# Changing a minibinder against E. coli MepK, variant by variant

The target, peptidoglycan L,D-endopeptidase MepK from Escherichia coli O6:H1: TLSTPRPRILTLNNLHTGESIKAEFFDGRGYIQEELAKLNHFFRDYRANKIKSIDPGLFDQLYRLQGLLGTRKPVQLISGYRSIDTNNELRARSRGVAKKSYHTKGQAMDFHIEGIALSNIRKAALSMRAGGVGYYPRSNFVHIDTGPARHW

The starting design, a minibinder of 70 residues: QPLTPAERTEFERLYNKATFANDLFLAARRAGDAAGERKYEEEVRAYLRQIEALGALGNPYVKYMTAVLQ

Folding the sequences together gives this model.
């Protein structure tokens, strides 16, 4: 069959906090709530020290993406959850900051993977058609989210 | 070399300002706001120089911001 129950494991480094995580968030049969809670804390708004439940579909996208890239290297997390308070503060300084973003919904991340060309990360993410894909080569990250499939 | 408590406090202040400016920089870049992008890039660079003066370049995101601006 095309469906094989398998554990899903993520390994990440948080560039803001210096923390590292290895989380088996899916055991082959279902999500493991304790592991999701660890990931939620890991993805927190470090500036406001606020935690939001991250859409587990985001973790599934990332796991699938690493599989497509054929890499076991840790994902370098640049941005995860952004609290509404943090987002509003940024909006007060810049019209370029959206009032609502998938980062404020716990549905987005910005990341790169050391030694993997960013264009290849983008290409793999686009091939999944699983959500939004943003490409920021000058700042060395790709954005993915669990919103409608779209790219920029 | 470990930071003293006072130096840690100052690093955290600078880091919060630098990362805030960097978020504005990225937002301006996304929006095609060239003047904003230049303004916030200069702010990030100024905060990074102050972080360097503390000798506090070990933070992974500081290294990331430094690399992006080179």
């Amino acid at each position: 069959t095309l469906s094989t129950p398998r554990p899903r494991i993520l390994t990440l480094n948080n560039l803001h906090t210096g923390e590292s995580i290895k989380a088996e968030f899916f055991d082959g049969r279902g999500y493991i709530q304790e592991e999701l809670a660890k990931l939620n804390h890991f993805f927190r708004d470090y500036r406001a020290n606020k935690i939001k439940s991250i859409d587990p579909g985001l973790f599934d996208q990332l796991y699938r993406l690493q599989g497509l890239l054929g890499t076991r290297k840790p994902v370098q997390l640049i941005s995860g959850y952004r609290s509404i308070d943090t987002n509003n503060e940024l909006r007060a300084r810049s019209r370029g900051v959206a009032k609502k973003s998938y980062h404020t919904k716990g549905q987005a991340m910005d990341f790169h993977i050391e030694g993997i060309a960013l264009s290849n990360i983008r290409k793999a993410a686009l091939s999944m058609r699983a959500g939004g894909v943003g490409y920021y080569p000058r700042s060395n990250f790709v954005h993915i989210d669990t919103g409608p499939a779209r790219h920029w | 070399q470990p930071l003293t408590p006072a130096e840690r406090t100052e690093f955290e202040r600078l880091y919060n300002k630098a990362t805030f400016a960097n978020d504005l920089f990225l937002a301006a870049r996304r929006a095609g706001d060239a003047a904003g992008e230049r303004k916030y890039e200069e702010e990030v660079r100024a905060y990074l120089r102050q972080i360097e003066a503390l000798g506090a370049l070990g933070n992974p995101y500081v290294k990331y911001m430094t690399a992006v601006l080179q």

The binder met MepK with three helices. Helix 1 ran from target H16, Y46 and R47 past L90 and R93 to the target's aromatic Y136 and F141. Helix 2 offered glutamates to target R93 and R138, while helix 3 lay against target L15, I78, H112 and S139. All structures and outcomes here came from computation, not from measurement in an assay.

Each variant was built on the best design so far, called the working design, and compared with it. Changes always refer to binder residues.

## Y64Q

Y64, in helix 3, rested against target L15, I78 and H112 and hydrogen-bonded to the backbone of target S139. With glutamine in its place, the variant was expected to be a far weaker binder, and Y64 stayed.

The binder could no longer be placed reliably on the target. Glutamine can form hydrogen bonds, but it probably could not replace the broad ring that covered this largely nonpolar patch.

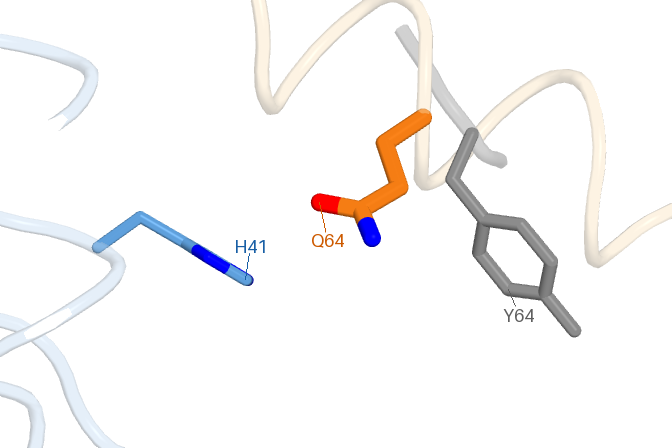
Y64Q near target H41, with the old binder laid onto the new pose, the old side chain in gray, the new one in orange and the target residue in blue. Only one of the repeated predictions is pictured each time, with dashes for its possible hydrogen bonds; some don't hold up in repeat predictions, and the text doesn't count them.

## F20E

This change put glutamate in place of F20, whose ring reached from helix 1 to target R47, E89, L90 and R93. It was computed to be strongly unfavorable and was dropped.

No dependable binding arrangement emerged. Nearby arginines might seem to invite an acid, but their long stems also provide a surface for packing. Glutamate likely gave up that packing while bringing a negative charge close to target E89.

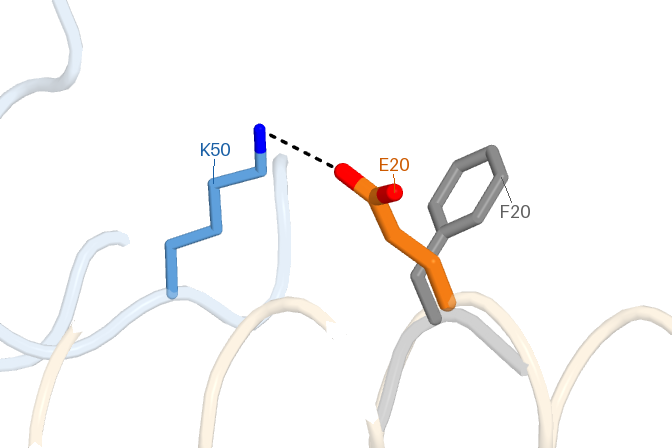
F20E and target K50, with the old binder superimposed on the new pose.

## R30H and R45K

R30, in helix 1, hydrogen-bonded to target Y136 and lay against both Y136 and W152, while R45, in helix 2, had no lasting target contact. Changing them to histidine and lysine gave what was expected to be a stronger binder, which became the working design.

H30 nestled against target Y136 and F141 and hydrogen-bonded to target S139, while binder L26 lost its contact with F141 and binder R29 its bond to S139. K45 stayed clear of the target. A compact, polar ring may suit this aromatic patch, but the effects of the two changes could not be separated.

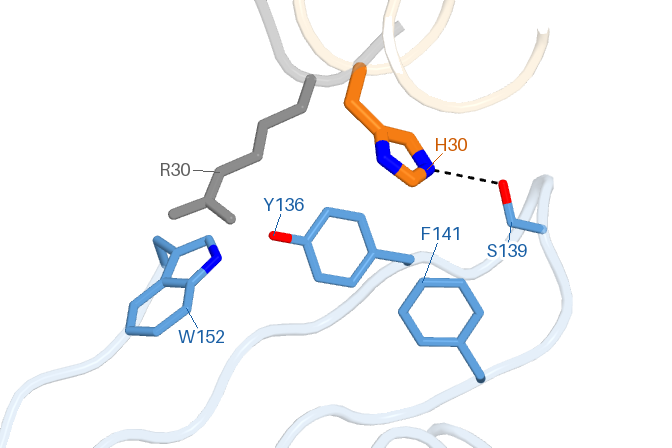
R30H with target Y136, S139, F141 and W152.

## T66I

Isoleucine replaced T66, a helix 3 residue with no regular partner on the target. Predicted binding was about the same, so the change was not kept.

I66 did not engage the target either. Elsewhere, binder F20 lost contact with target R93, binder D23 its salt bridge to target R47, and binder Y61 its backbone bond to target L15. These losses did not show in the outcome.

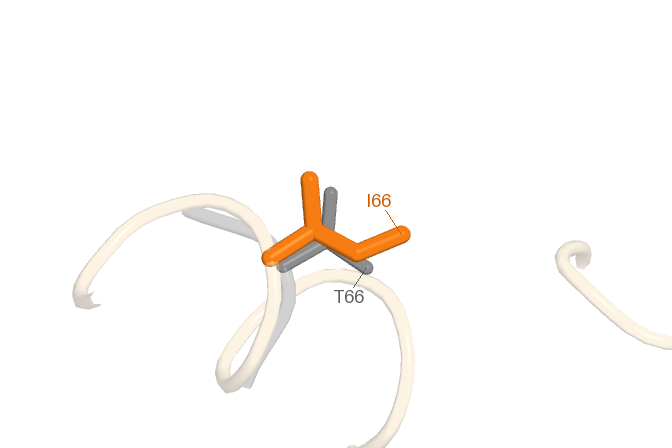
T66I, with no target residue near enough to draw.

## E41A

E41, in helix 2, also lacked a lasting target contact. Trimming it to alanine was computed to be slightly favorable, and A41 entered the working design.

The alanine found no partner, and binder Y64 lost its packing against target L15, so the contacts did not explain the gain. Alanine's preference for helices is one possible contribution.

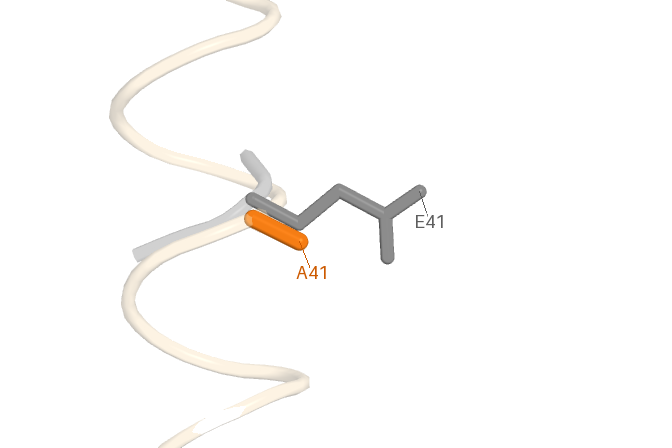
E41A, with no target residue within drawing distance.

## A31L

A31, which followed H30 in helix 1 and made no consistent contact with MepK, was enlarged to leucine. The result was expected to be a weaker binder and was set aside.

L31 reached target G96, and binder P60 and Y64 gained contact with target L15. However, binder H30 let go of target S139 and F141, and binder T19 lost its backbone bond to target R47. The added bulk may have nudged helix 1 away from its existing partners.

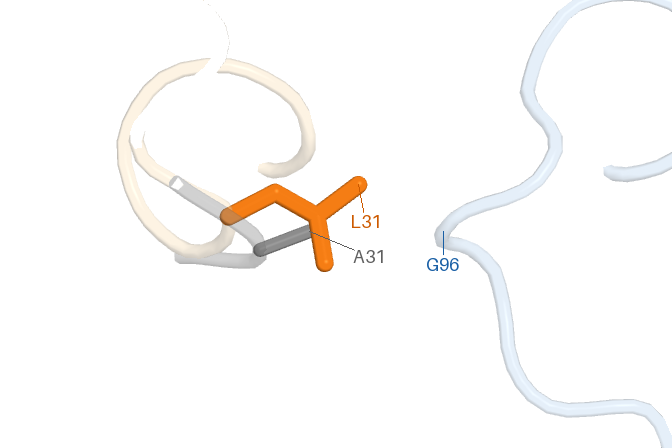
A31L beside target G96.

## A34D and G36K

Aspartate and lysine replaced A34 and G36 in helix 2, neither of which had a steady hold on the target. The pair was computed to be roughly neutral, leaving the working design as it was.

D34 remained off the interface, and K36 only grazed target R93, S94 and R95. Binder K39 no longer sat near the like charge of target R93, and binder Y64 regained target L15, but binder T19 lost its backbone bond to target R47. These shifts may have offset one another.

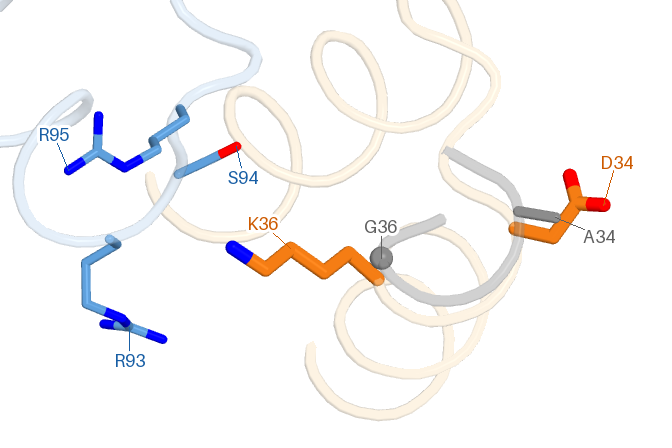
G36K and A34D with target R93, S94 and R95.

## P2R

P2, in the loop at the binder's N-terminus, had no persistent target contact. Arginine there made little difference to predicted binding and was not adopted.

R2 formed no lasting interaction, which probably explains the indifference, although binder T19 again lost its backbone bond to target R47.

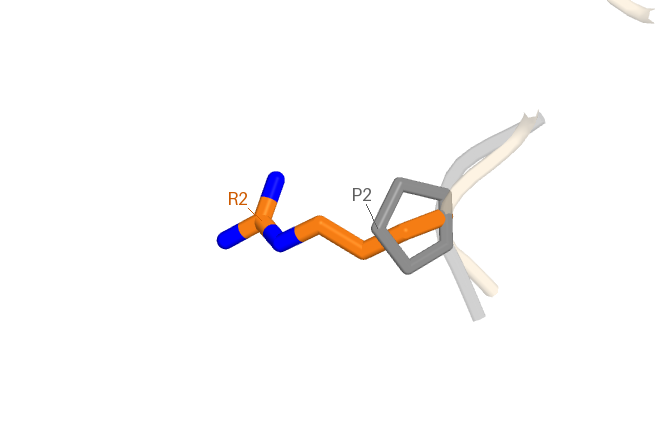
P2R, with no target residue close enough to show.

## T9R, N16G, G36S and A41E

Of the residues changed here, only N16 in helix 1 met the target, brushing its R47. T9 in the same helix and G36 and A41 in helix 2 stood apart. The variant was expected to bind about as well as the working design and did not replace it.

G16 hydrogen-bonded through its backbone to target R47, and binder P60 and Y64 picked up target L15. The other new residues made no steady contact. Undoing the slightly favorable E41A may have masked a small gain.

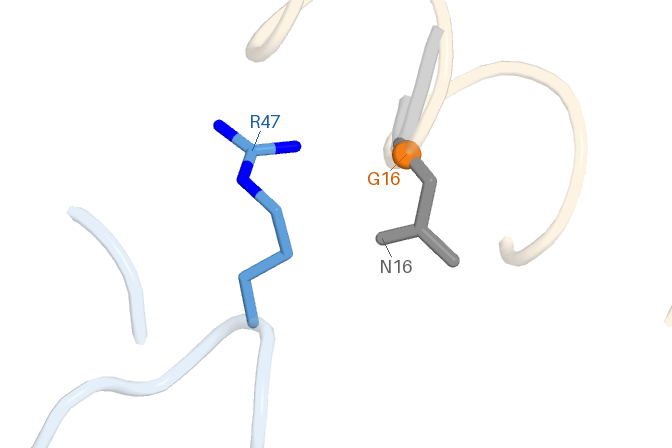
N16G next to target R47.

## T9R, E12R, N16G and N22F

All four changes lay in helix 1, where N16 lightly touched target R47 and T9, E12 and N22 had no regular target partners. Together they were computed to be slightly favorable, and all were carried forward.

G16 again made its backbone bond to target R47, and binder Y64 gained packing against target L15 and H112. R9, R12 and F22 did not engage MepK. The new bond may have helped, but T9R and N16G had also appeared in the preceding neutral variant, so no single change could take the credit.

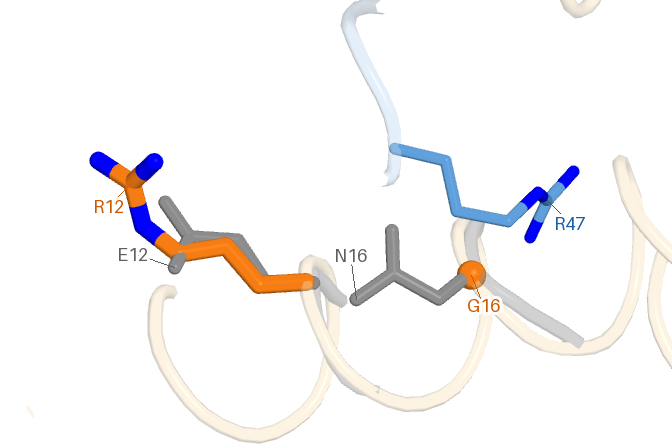
N16G and E12R with target R47.

## R9T, G16D, H30R and K45R

This variant restored the starting residues at positions 9, 30 and 45 and put aspartate at 16. G16 had bonded to target R47 and H30 had engaged target Y136, S139 and F141, whereas R9 and K45 had no steady partners. Computed binding hardly moved, and the working design was retained.

D16 merely skimmed target R47 despite their opposite charges, and binder F20 lost target R93. R30 bonded to and lay against target Y136, while binder L26 and R29 recovered target F141 and S139, respectively. The patch apparently could be served in either way, which cautions against treating H30 as essential.

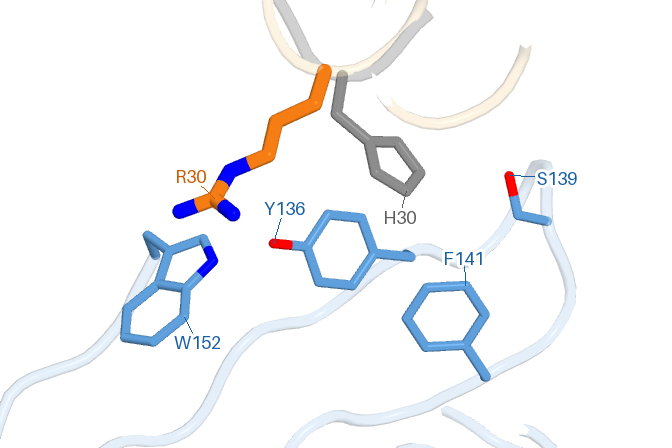
H30R among target Y136, S139, F141 and W152.

## R12E, G16R, K39E and G58A

Before these changes, G16 held its backbone bond to target R47, and K39 in helix 2 sat near the like charge of target R93. R12 and the loop residue G58 had no lasting target contact. The combination was computed to be about neutral and was not kept.

E39 removed the like-charge pairing without forming a salt bridge, E12 just reached target Y46, and A58 stayed clear. R16 kept the backbone bond and also bonded to the backbone of target R47, but set its own positive charge beside that arginine. Binder T19 lost its bond to target Y46 and its backbone bond to R47, and binder D23 lost its salt bridge. Gains and losses plausibly canceled.

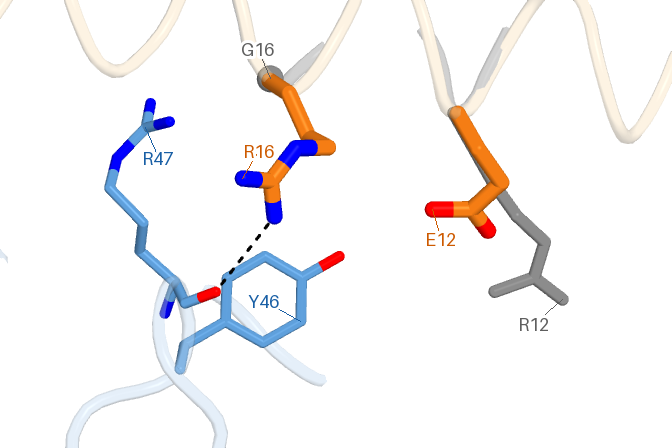
G16R and R12E with target Y46 and R47.

## T19W and A27Q

Two small helix 1 residues were enlarged. T19 had rested on target H16 and hydrogen-bonded to target Y46 and R47, while A27 had only grazed target S94, G96 and V97. The variant was expected to be a weaker binder, and neither change was retained.

W19 lay against target L15 and H16 and bonded to the L15 backbone, and Q27 leaned on target V97. New contacts appeared elsewhere, including a salt bridge from binder D33 to target R95. Yet the threonine's hydrogen bonds were gone, as were those from binder Y15 to target H16 and binder G16 to target R47. Tryptophan may have disrupted this polar network, though A27Q could share the blame.

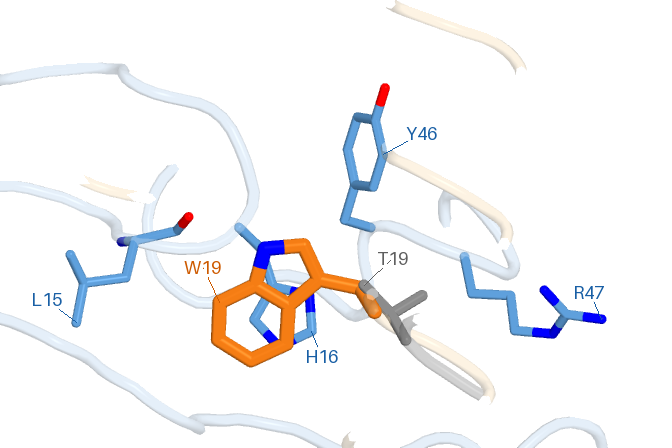
T19W with target L15, H16, Y46 and R47.

## T4S and Y40F

T4, in the N-terminal loop, had no steady target partner, while Y40 in helix 2 hydrogen-bonded to the backbone of target R93. Serine and phenylalanine at these positions left expected binding essentially unchanged, and the working design stood.

S4 remained uninvolved. F40, lacking the hydroxyl, rested against target R93 instead, so packing may have compensated for the bond. Binder A27 gained target G96 and binder Y61 traded its backbone bond with target L15 for a bond to target H16, while binder F20 lost target R93 and binder T19 its backbone bond to target R47.

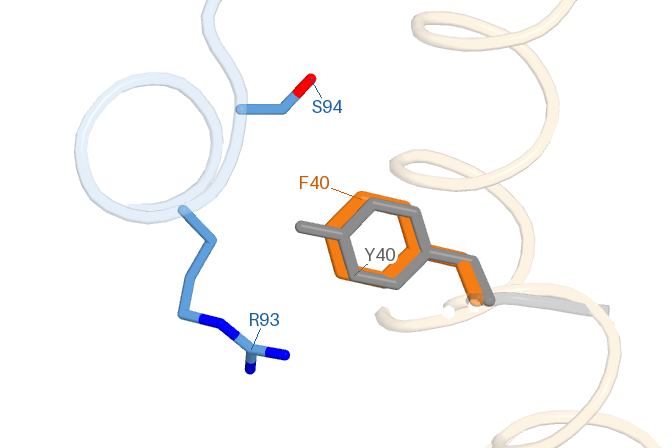
Y40F beside target R93 and S94.

## The final design

The best design overall carried T9R, E12R, N16G, N22F, R30H, E41A and R45K: QPLTPAERREFRRLYGKATFAFDLFLAARHAGDAAGERKYAEEVKAYLRQIEALGALGNPYVKYMTAVLQ

It was expected to be a far stronger binder than the starting design, and its interface was predicted with confidence.

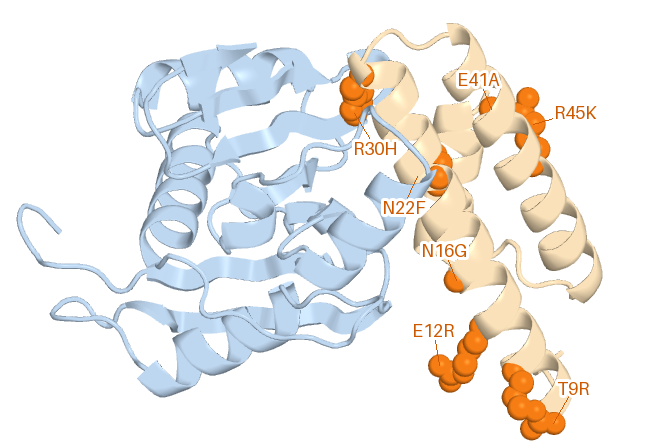
The whole final complex, with the target in pale blue, the binder in pale orange and the side chains that differ from the start as orange spheres.

## What MepK wants from a binder

The predictions most clearly favored keeping aromatic rings at binder F20, against target R47, E89, L90 and R93, and at binder Y64, against target L15, I78 and H112. The polar replacement tried at each was strongly unfavorable. Binder L24, P60, Y61 and V68 added packing but were never varied.

Around target H16, Y46 and R47, the favored design used hydrogen bonds from binder Y15, the small, polar T19 and the G16 backbone, although position 16 accepted other residues in combined variants. Acidic binder residues D23, E37 and E43 paired with target R47, R138 and R93, respectively. Near target Y136, binder position 30 suited a side chain able both to pack and to hydrogen-bond, with histidine possibly ahead of arginine.

The predictions argued against added bulk at binder position 31, and at 19 and 27 together, where new contacts came at the expense of existing hydrogen bonds. Adding charges outside the interface brought little or no computed benefit.